Engineer: The target is a TriTu family immunity protein from Bacillales: MLTLLKEWLSQNEKKLEGLGIKLDDLTYSVEGSPDPSLSVDHVSDSSMGRITVWSSKKIDIEVIDFNTGDTKLYEQKEITDDFPNFDLLLENYVKNMQ

The starting binder is a nanobody: QVQLQESGGGLVQAGGSLRLSCAASGNLYNGLFIGWYRQAPGKEREFVAAITRRGSTIYADSVKGRFTISRDNAKNTVYLQMNSLKPEDTAVYYCASRSPSYWGQGTQVTVSS

How does it sit?

Analyst: Every structure and effect here reflects a computer model's assessment of the interface, not a measurement. Numbering is sequential along each chain, without an antibody scheme.

The nanobody lies mostly against the target's strands. L32 and F33 in CDR1 cover target M48 and I64, while binder F33, F47, A50 and I58 surround target F66 on a loop. In CDR2, T52 and S56 hydrogen-bond to target D24, R54 forms a salt bridge with target D25, and R53 lies near the target's positive R50. Framework Y37 and CDR3 residue R98 hydrogen-bond to the target backbone at F66 and G69, respectively.

Engineer: What do L32V, F33I, T52E and R98N do in the first round?

Analyst: Predicted binding is much weaker, so the starting design stays. No reliable pose emerges. Shrinking two hydrophobic side chains and putting a negative charge near target D24 could both hurt, but their effects cannot be separated.

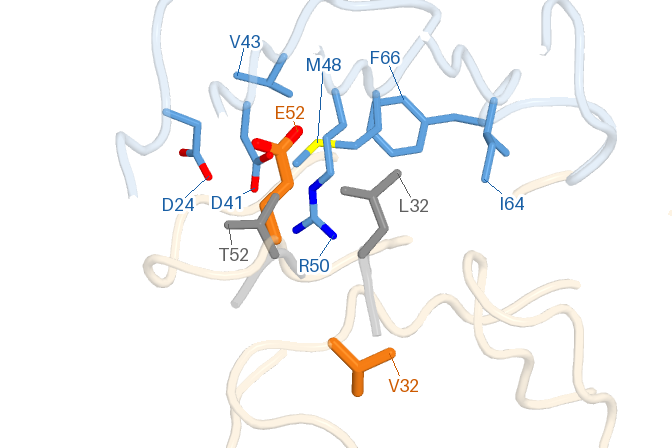
T52E and L32V are laid onto the earlier pose near target D24, M48, R50 and I64, with old side chains gray, new ones orange and target residues blue. Here and below, any dashes link polar atoms that lie close in one sampled model; a bond that most other predictions lack is treated as absent in the text.

Engineer: What about T52K with R54H, both in CDR2?

Analyst: That variant ranks far lower. It replaces two residues that engage the target's acidic D24 and D25. Histidine is usually neutral and may not sustain arginine's salt bridge, though the new pose is too uncertain to tell.

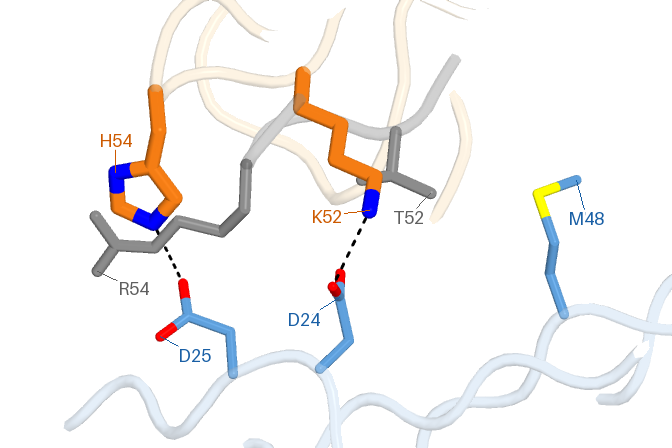
T52K and R54H are shown with target D24, D25 and M48.

Engineer: How does R53F fare alone?

Analyst: It is expected to be a weaker binder. Phenylalanine removes the like charge near target R50 but finds no consistent contact. A positive side chain may be useful overall here, with the target's aspartates nearby.

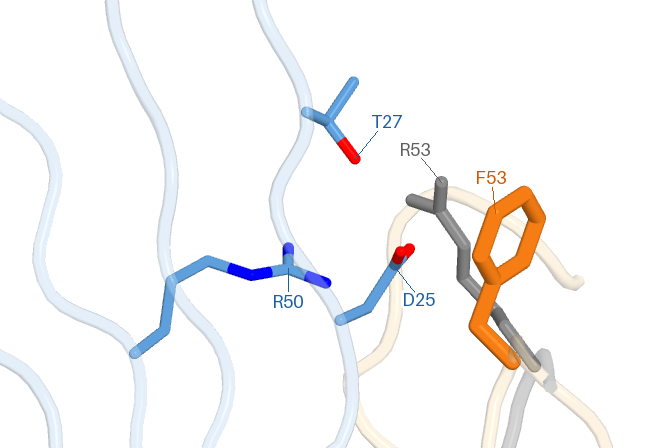
R53F is shown with target D25, T27 and R50.

Engineer: And L32V together with S99Y?

Analyst: Predicted binding is weaker, leaving the start as the best design so far. Binder L32 rests against target M48, R50 and I64, while S99 in CDR3 only grazes target E62. The variant cannot be placed with confidence, so contacts do not reveal the cause.

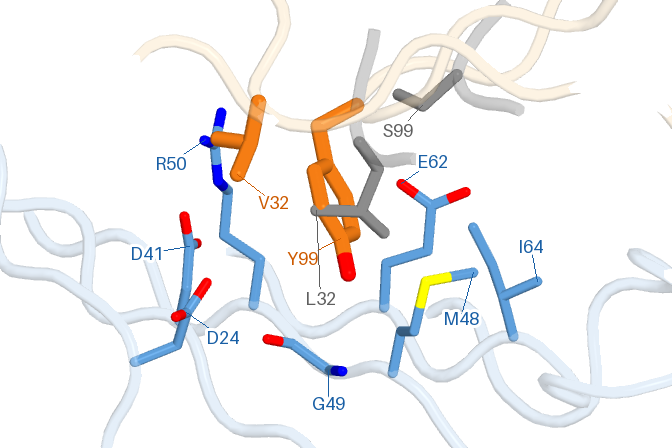
S99Y and L32V appear beside target M48, R50, E62 and I64.

Engineer: What happens with R53K and R54G?

Analyst: Predicted binding is stronger, and both mutations carry forward. The salt bridge to target D25 passes from R54 to K53, which also hydrogen-bonds to target T27, although it remains near target R50. The backbone of G54 hydrogen-bonds to target D24. Glycine's flexibility may help the loop settle, but this round does not isolate it.

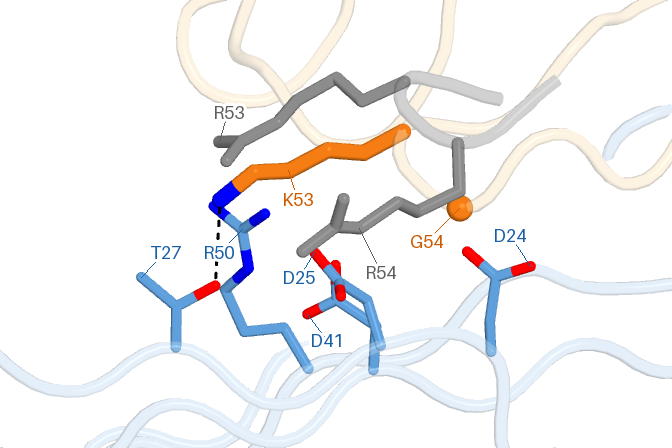
R53K and R54G are shown with target D24, D25, T27 and R50.

Engineer: On that design, what does R98M do in CDR3?

Analyst: It ranks higher and becomes the best design so far. Arginine touches target I64 and hydrogen-bonds to the backbone of target G69, whereas methionine simply rests against that glycine. An uncharged side chain may suit the edge of this hydrophobic patch enough to offset the lost bond.

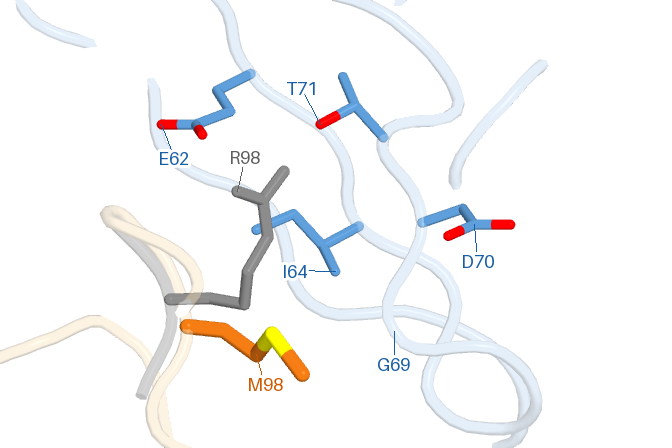
R98M appears with target E62, I64 and G69.

Engineer: How about Y29S and I34M in CDR1?

Analyst: The result is expected to be a stronger binder, and both are kept. Neither position holds a steady contact with the target before or after, so contacts do not explain the gain.

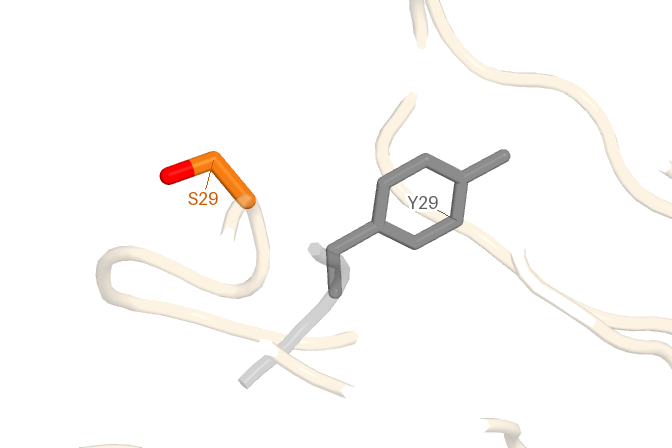
Y29S is shown with the old binder laid onto the new pose and no target residue close enough to draw.

Engineer: What does F33V do in the same loop?

Analyst: Predicted binding is much weaker. Phenylalanine spans target M48, I64 and F66, while valine reaches only the last of these. Binder I58 also loses target V43. As a lone mutation, this is good evidence that the large ring matters, probably by covering the hydrophobic patch.

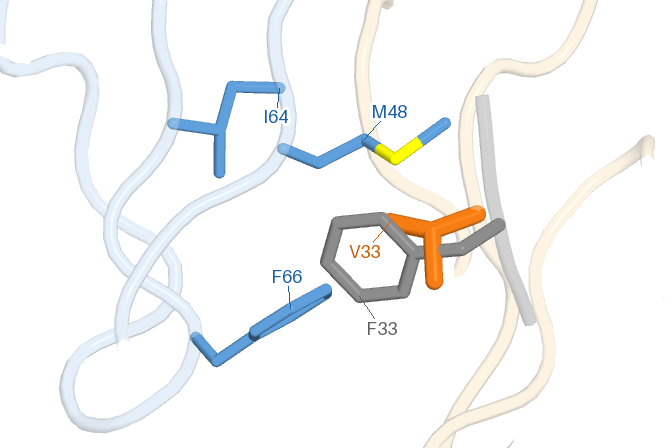
F33V is shown against target M48, I64 and F66.

Engineer: The next round combines G31L, G55T, I58L and S99F. What is the outcome?

Analyst: It ranks far lower and is dropped. F99 trades serine's hydrogen bond to target E62 for broad packing, including against target M48, R50 and I64. However, binder F33 loses target I64, L58 lacks isoleucine's contact with target V43, and positions 31 and 55 lose their faint contacts. The new ring may compete with F33, though any of the mutations could contribute.

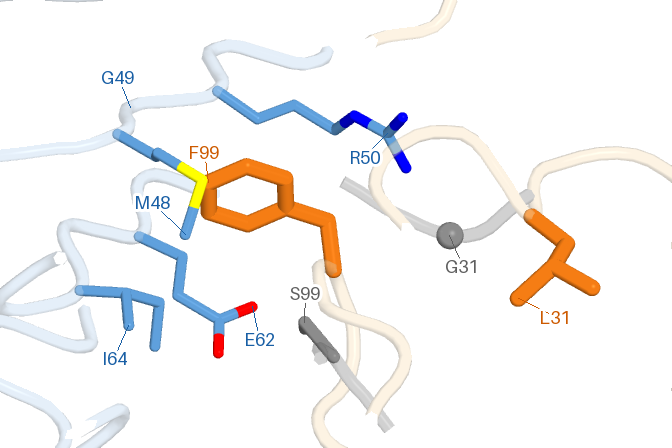
S99F and G31L appear with target M48, R50, E62 and I64.

Engineer: What about G31Y with F33P?

Analyst: This is expected to be a much weaker binder. Y31 only brushes target R50, as glycine does. P33 keeps target M48 but loses target I64 and F66, and binder N30 and L32 both lose hold of target R50. That fits a need for the ring at 33, and proline may also distort CDR1.

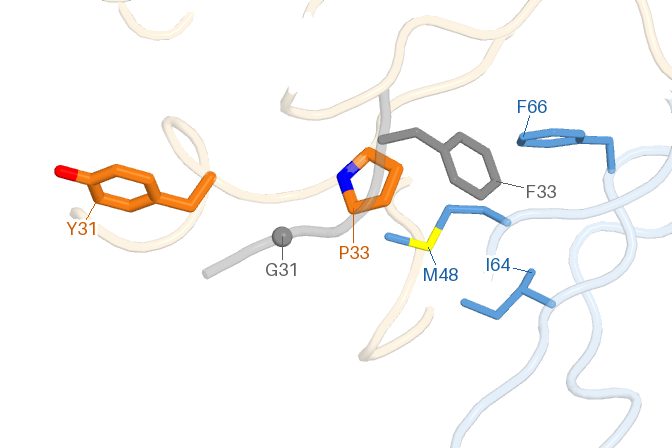
F33P and G31Y are shown with target M48, I64 and F66.

Engineer: And L32M, G54R, I58Q and S99H?

Analyst: Predicted binding is far weaker. M32 touches more of the target, H99 keeps the hydrogen bond to target E62, and R54 swaps a backbone bond to target D24 for a salt bridge with target D25. Q58 bonds to the backbone of target S44 but leaves target V43. Losing that hydrophobic contact may cost something, but the contacts do not clearly explain so large a drop.

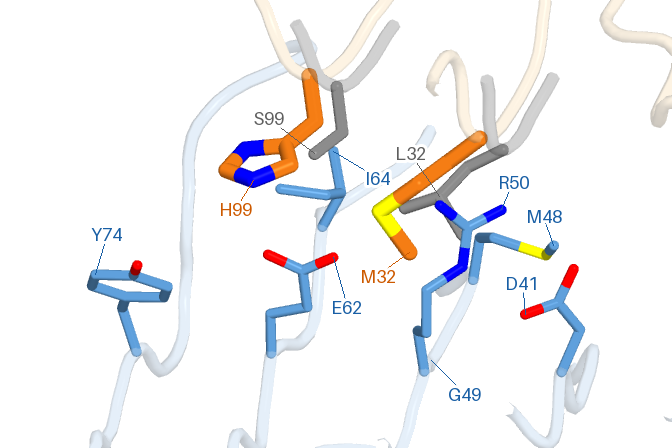
L32M and S99H appear with target M48, R50, E62 and I64.

Engineer: How do G54S and S99D compare with the best design so far?

Analyst: They rank lower. S54 still hydrogen-bonds to target D24, but D99 replaces serine's bond to target E62 with a negative charge beside that glutamate. Repulsion is a plausible cause, although G54S may contribute.

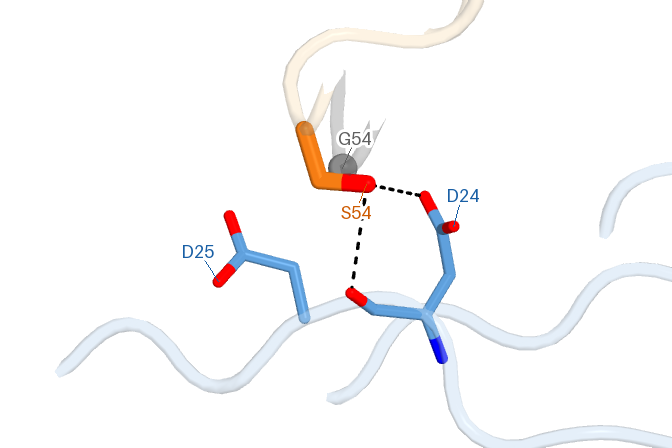
G54S is shown with target D24 and D25.

Engineer: What comes of G31A, T52P, S56T and T57L?

Analyst: Predicted binding is stronger, making this the best design so far. Positions 52 and 56 give up their hydrogen bonds to target D24, and P52 nestles against target V43 and M48. Binder L32 gains target D41 and G49, and binder M98 gains target I64. A31 only skims target R50, and L57 has no lasting contact. Better packing may outweigh the lost bonds, but the credit belongs to the set.

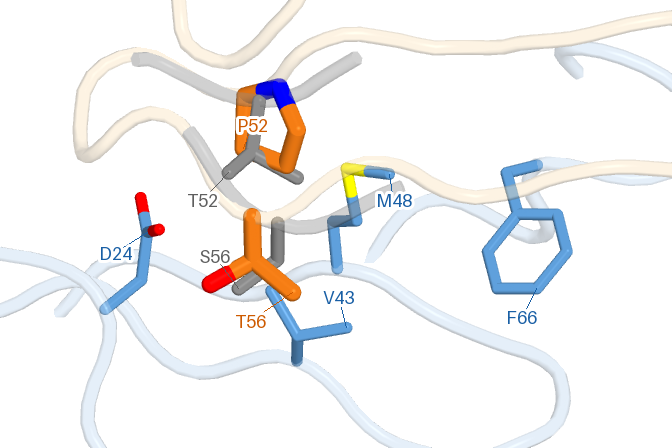
T52P and S56T appear with target D24, V43, M48 and F66.

Engineer: What if A31G, K53R, G54R and L57T restore those starting residues?

Analyst: The design ranks far lower, so the reversions are discarded. Both arginines form salt bridges with target D25, yet the hydrogen bonds to target D24 and T27 disappear. Binder L32 loses target G49 and I64, and binder P52 loses target V43. Accommodating arginine at 54 may pull the neighbouring packing apart.

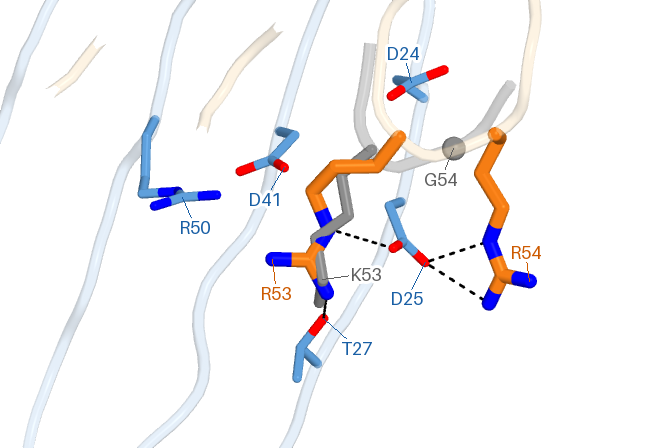
K53R and G54R are shown with target D24, D25, T27 and D41.

Engineer: How does K53L with S99R fare?

Analyst: It is expected to be a far weaker binder. Leucine cannot make lysine's salt bridge to target D25 or its hydrogen bond to target T27. R99 gains a salt bridge with target E62, but binder L32 and M98 lose some packing. The result fits a preference for positive charge at 53, though bulk at 99 may also hurt.

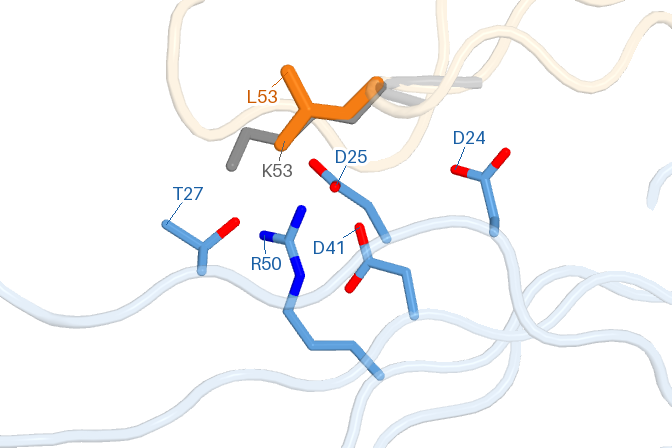
K53L appears with target D24, D25, T27, D41 and R50.

Engineer: And P52L with S99N?

Analyst: Predicted binding is weaker. L52 keeps proline's partners and adds target D24, while N99 keeps a hydrogen bond to target E62 and adds bonding to target R50. Binder L32 does lose target I64, but with contacts mostly gained, the cause is unclear.

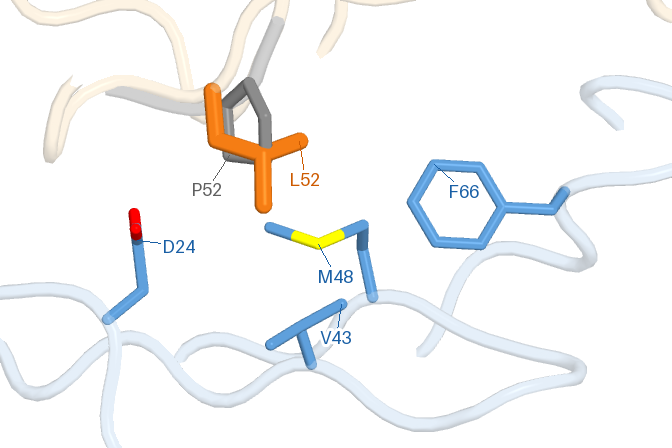
P52L is shown with target D24, V43, M48 and F66.

Engineer: What does K53R do by itself?

Analyst: It ranks about the same, so lysine stays. Arginine keeps the links to target D25 and T27 and adds others to target D41 and S39, perhaps offset by its proximity to target R50. This suggests that the earlier set of reversions owes its drop to the other mutations, or to their combination with this one.

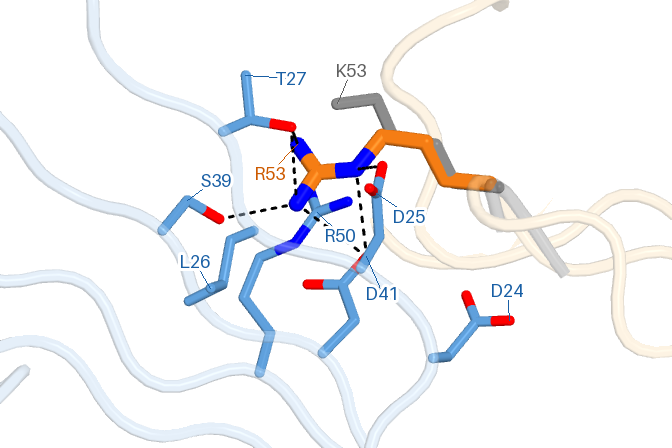
K53R appears with target D25, T27, S39, D41 and R50.

Engineer: Which design is best overall?

Analyst: The one carrying Y29S, G31A, I34M, T52P, R53K, R54G, S56T, T57L and R98M. It ranks far higher than the start, and its interface is predicted with confidence. Its sequence is: QVQLQESGGGLVQAGGSLRLSCAASGNLSNALFMGWYRQAPGKEREFVAAIPKGGTLIYADSVKGRFTISRDNAKNTVYLQMNSLKPEDTAVYYCASMSPSYWGQGTQVTVSS

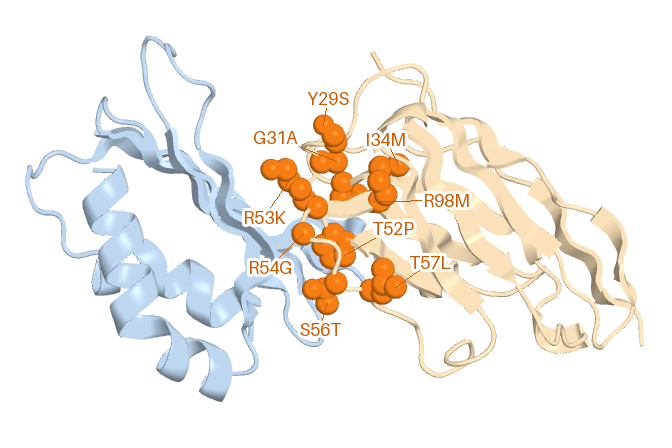
The whole final complex shows the target in pale blue and the binder in pale orange, with side chains that differ from the start as orange spheres.

Engineer: What does this target want from a binder?

Analyst: The predictions favor hydrophobic cover over target V43, M48, I64 and F66. Binder L32, F33, F47, P52, I58 and M98 supply it, with the clearest evidence for the large ring at 33 and for methionine over arginine at 98. Binder N30 and Y37 add hydrogen bonds to target R50 and the backbone of target F66.

At the acidic edge, they favor lysine or arginine at binder 53 to reach target D25 and T27, beside a glycine at 54 whose backbone meets target D24. A small serine at binder 99 appears to suit target E62: every replacement ranks lower, though always alongside other mutations.

The predictions argue against shrinking F33 or making position 53 hydrophobic and, less directly, against charge at 52 or bulk at 54. Extra contacts and salt bridges often fail to strengthen predicted binding when they come at the expense of existing hydrophobic packing.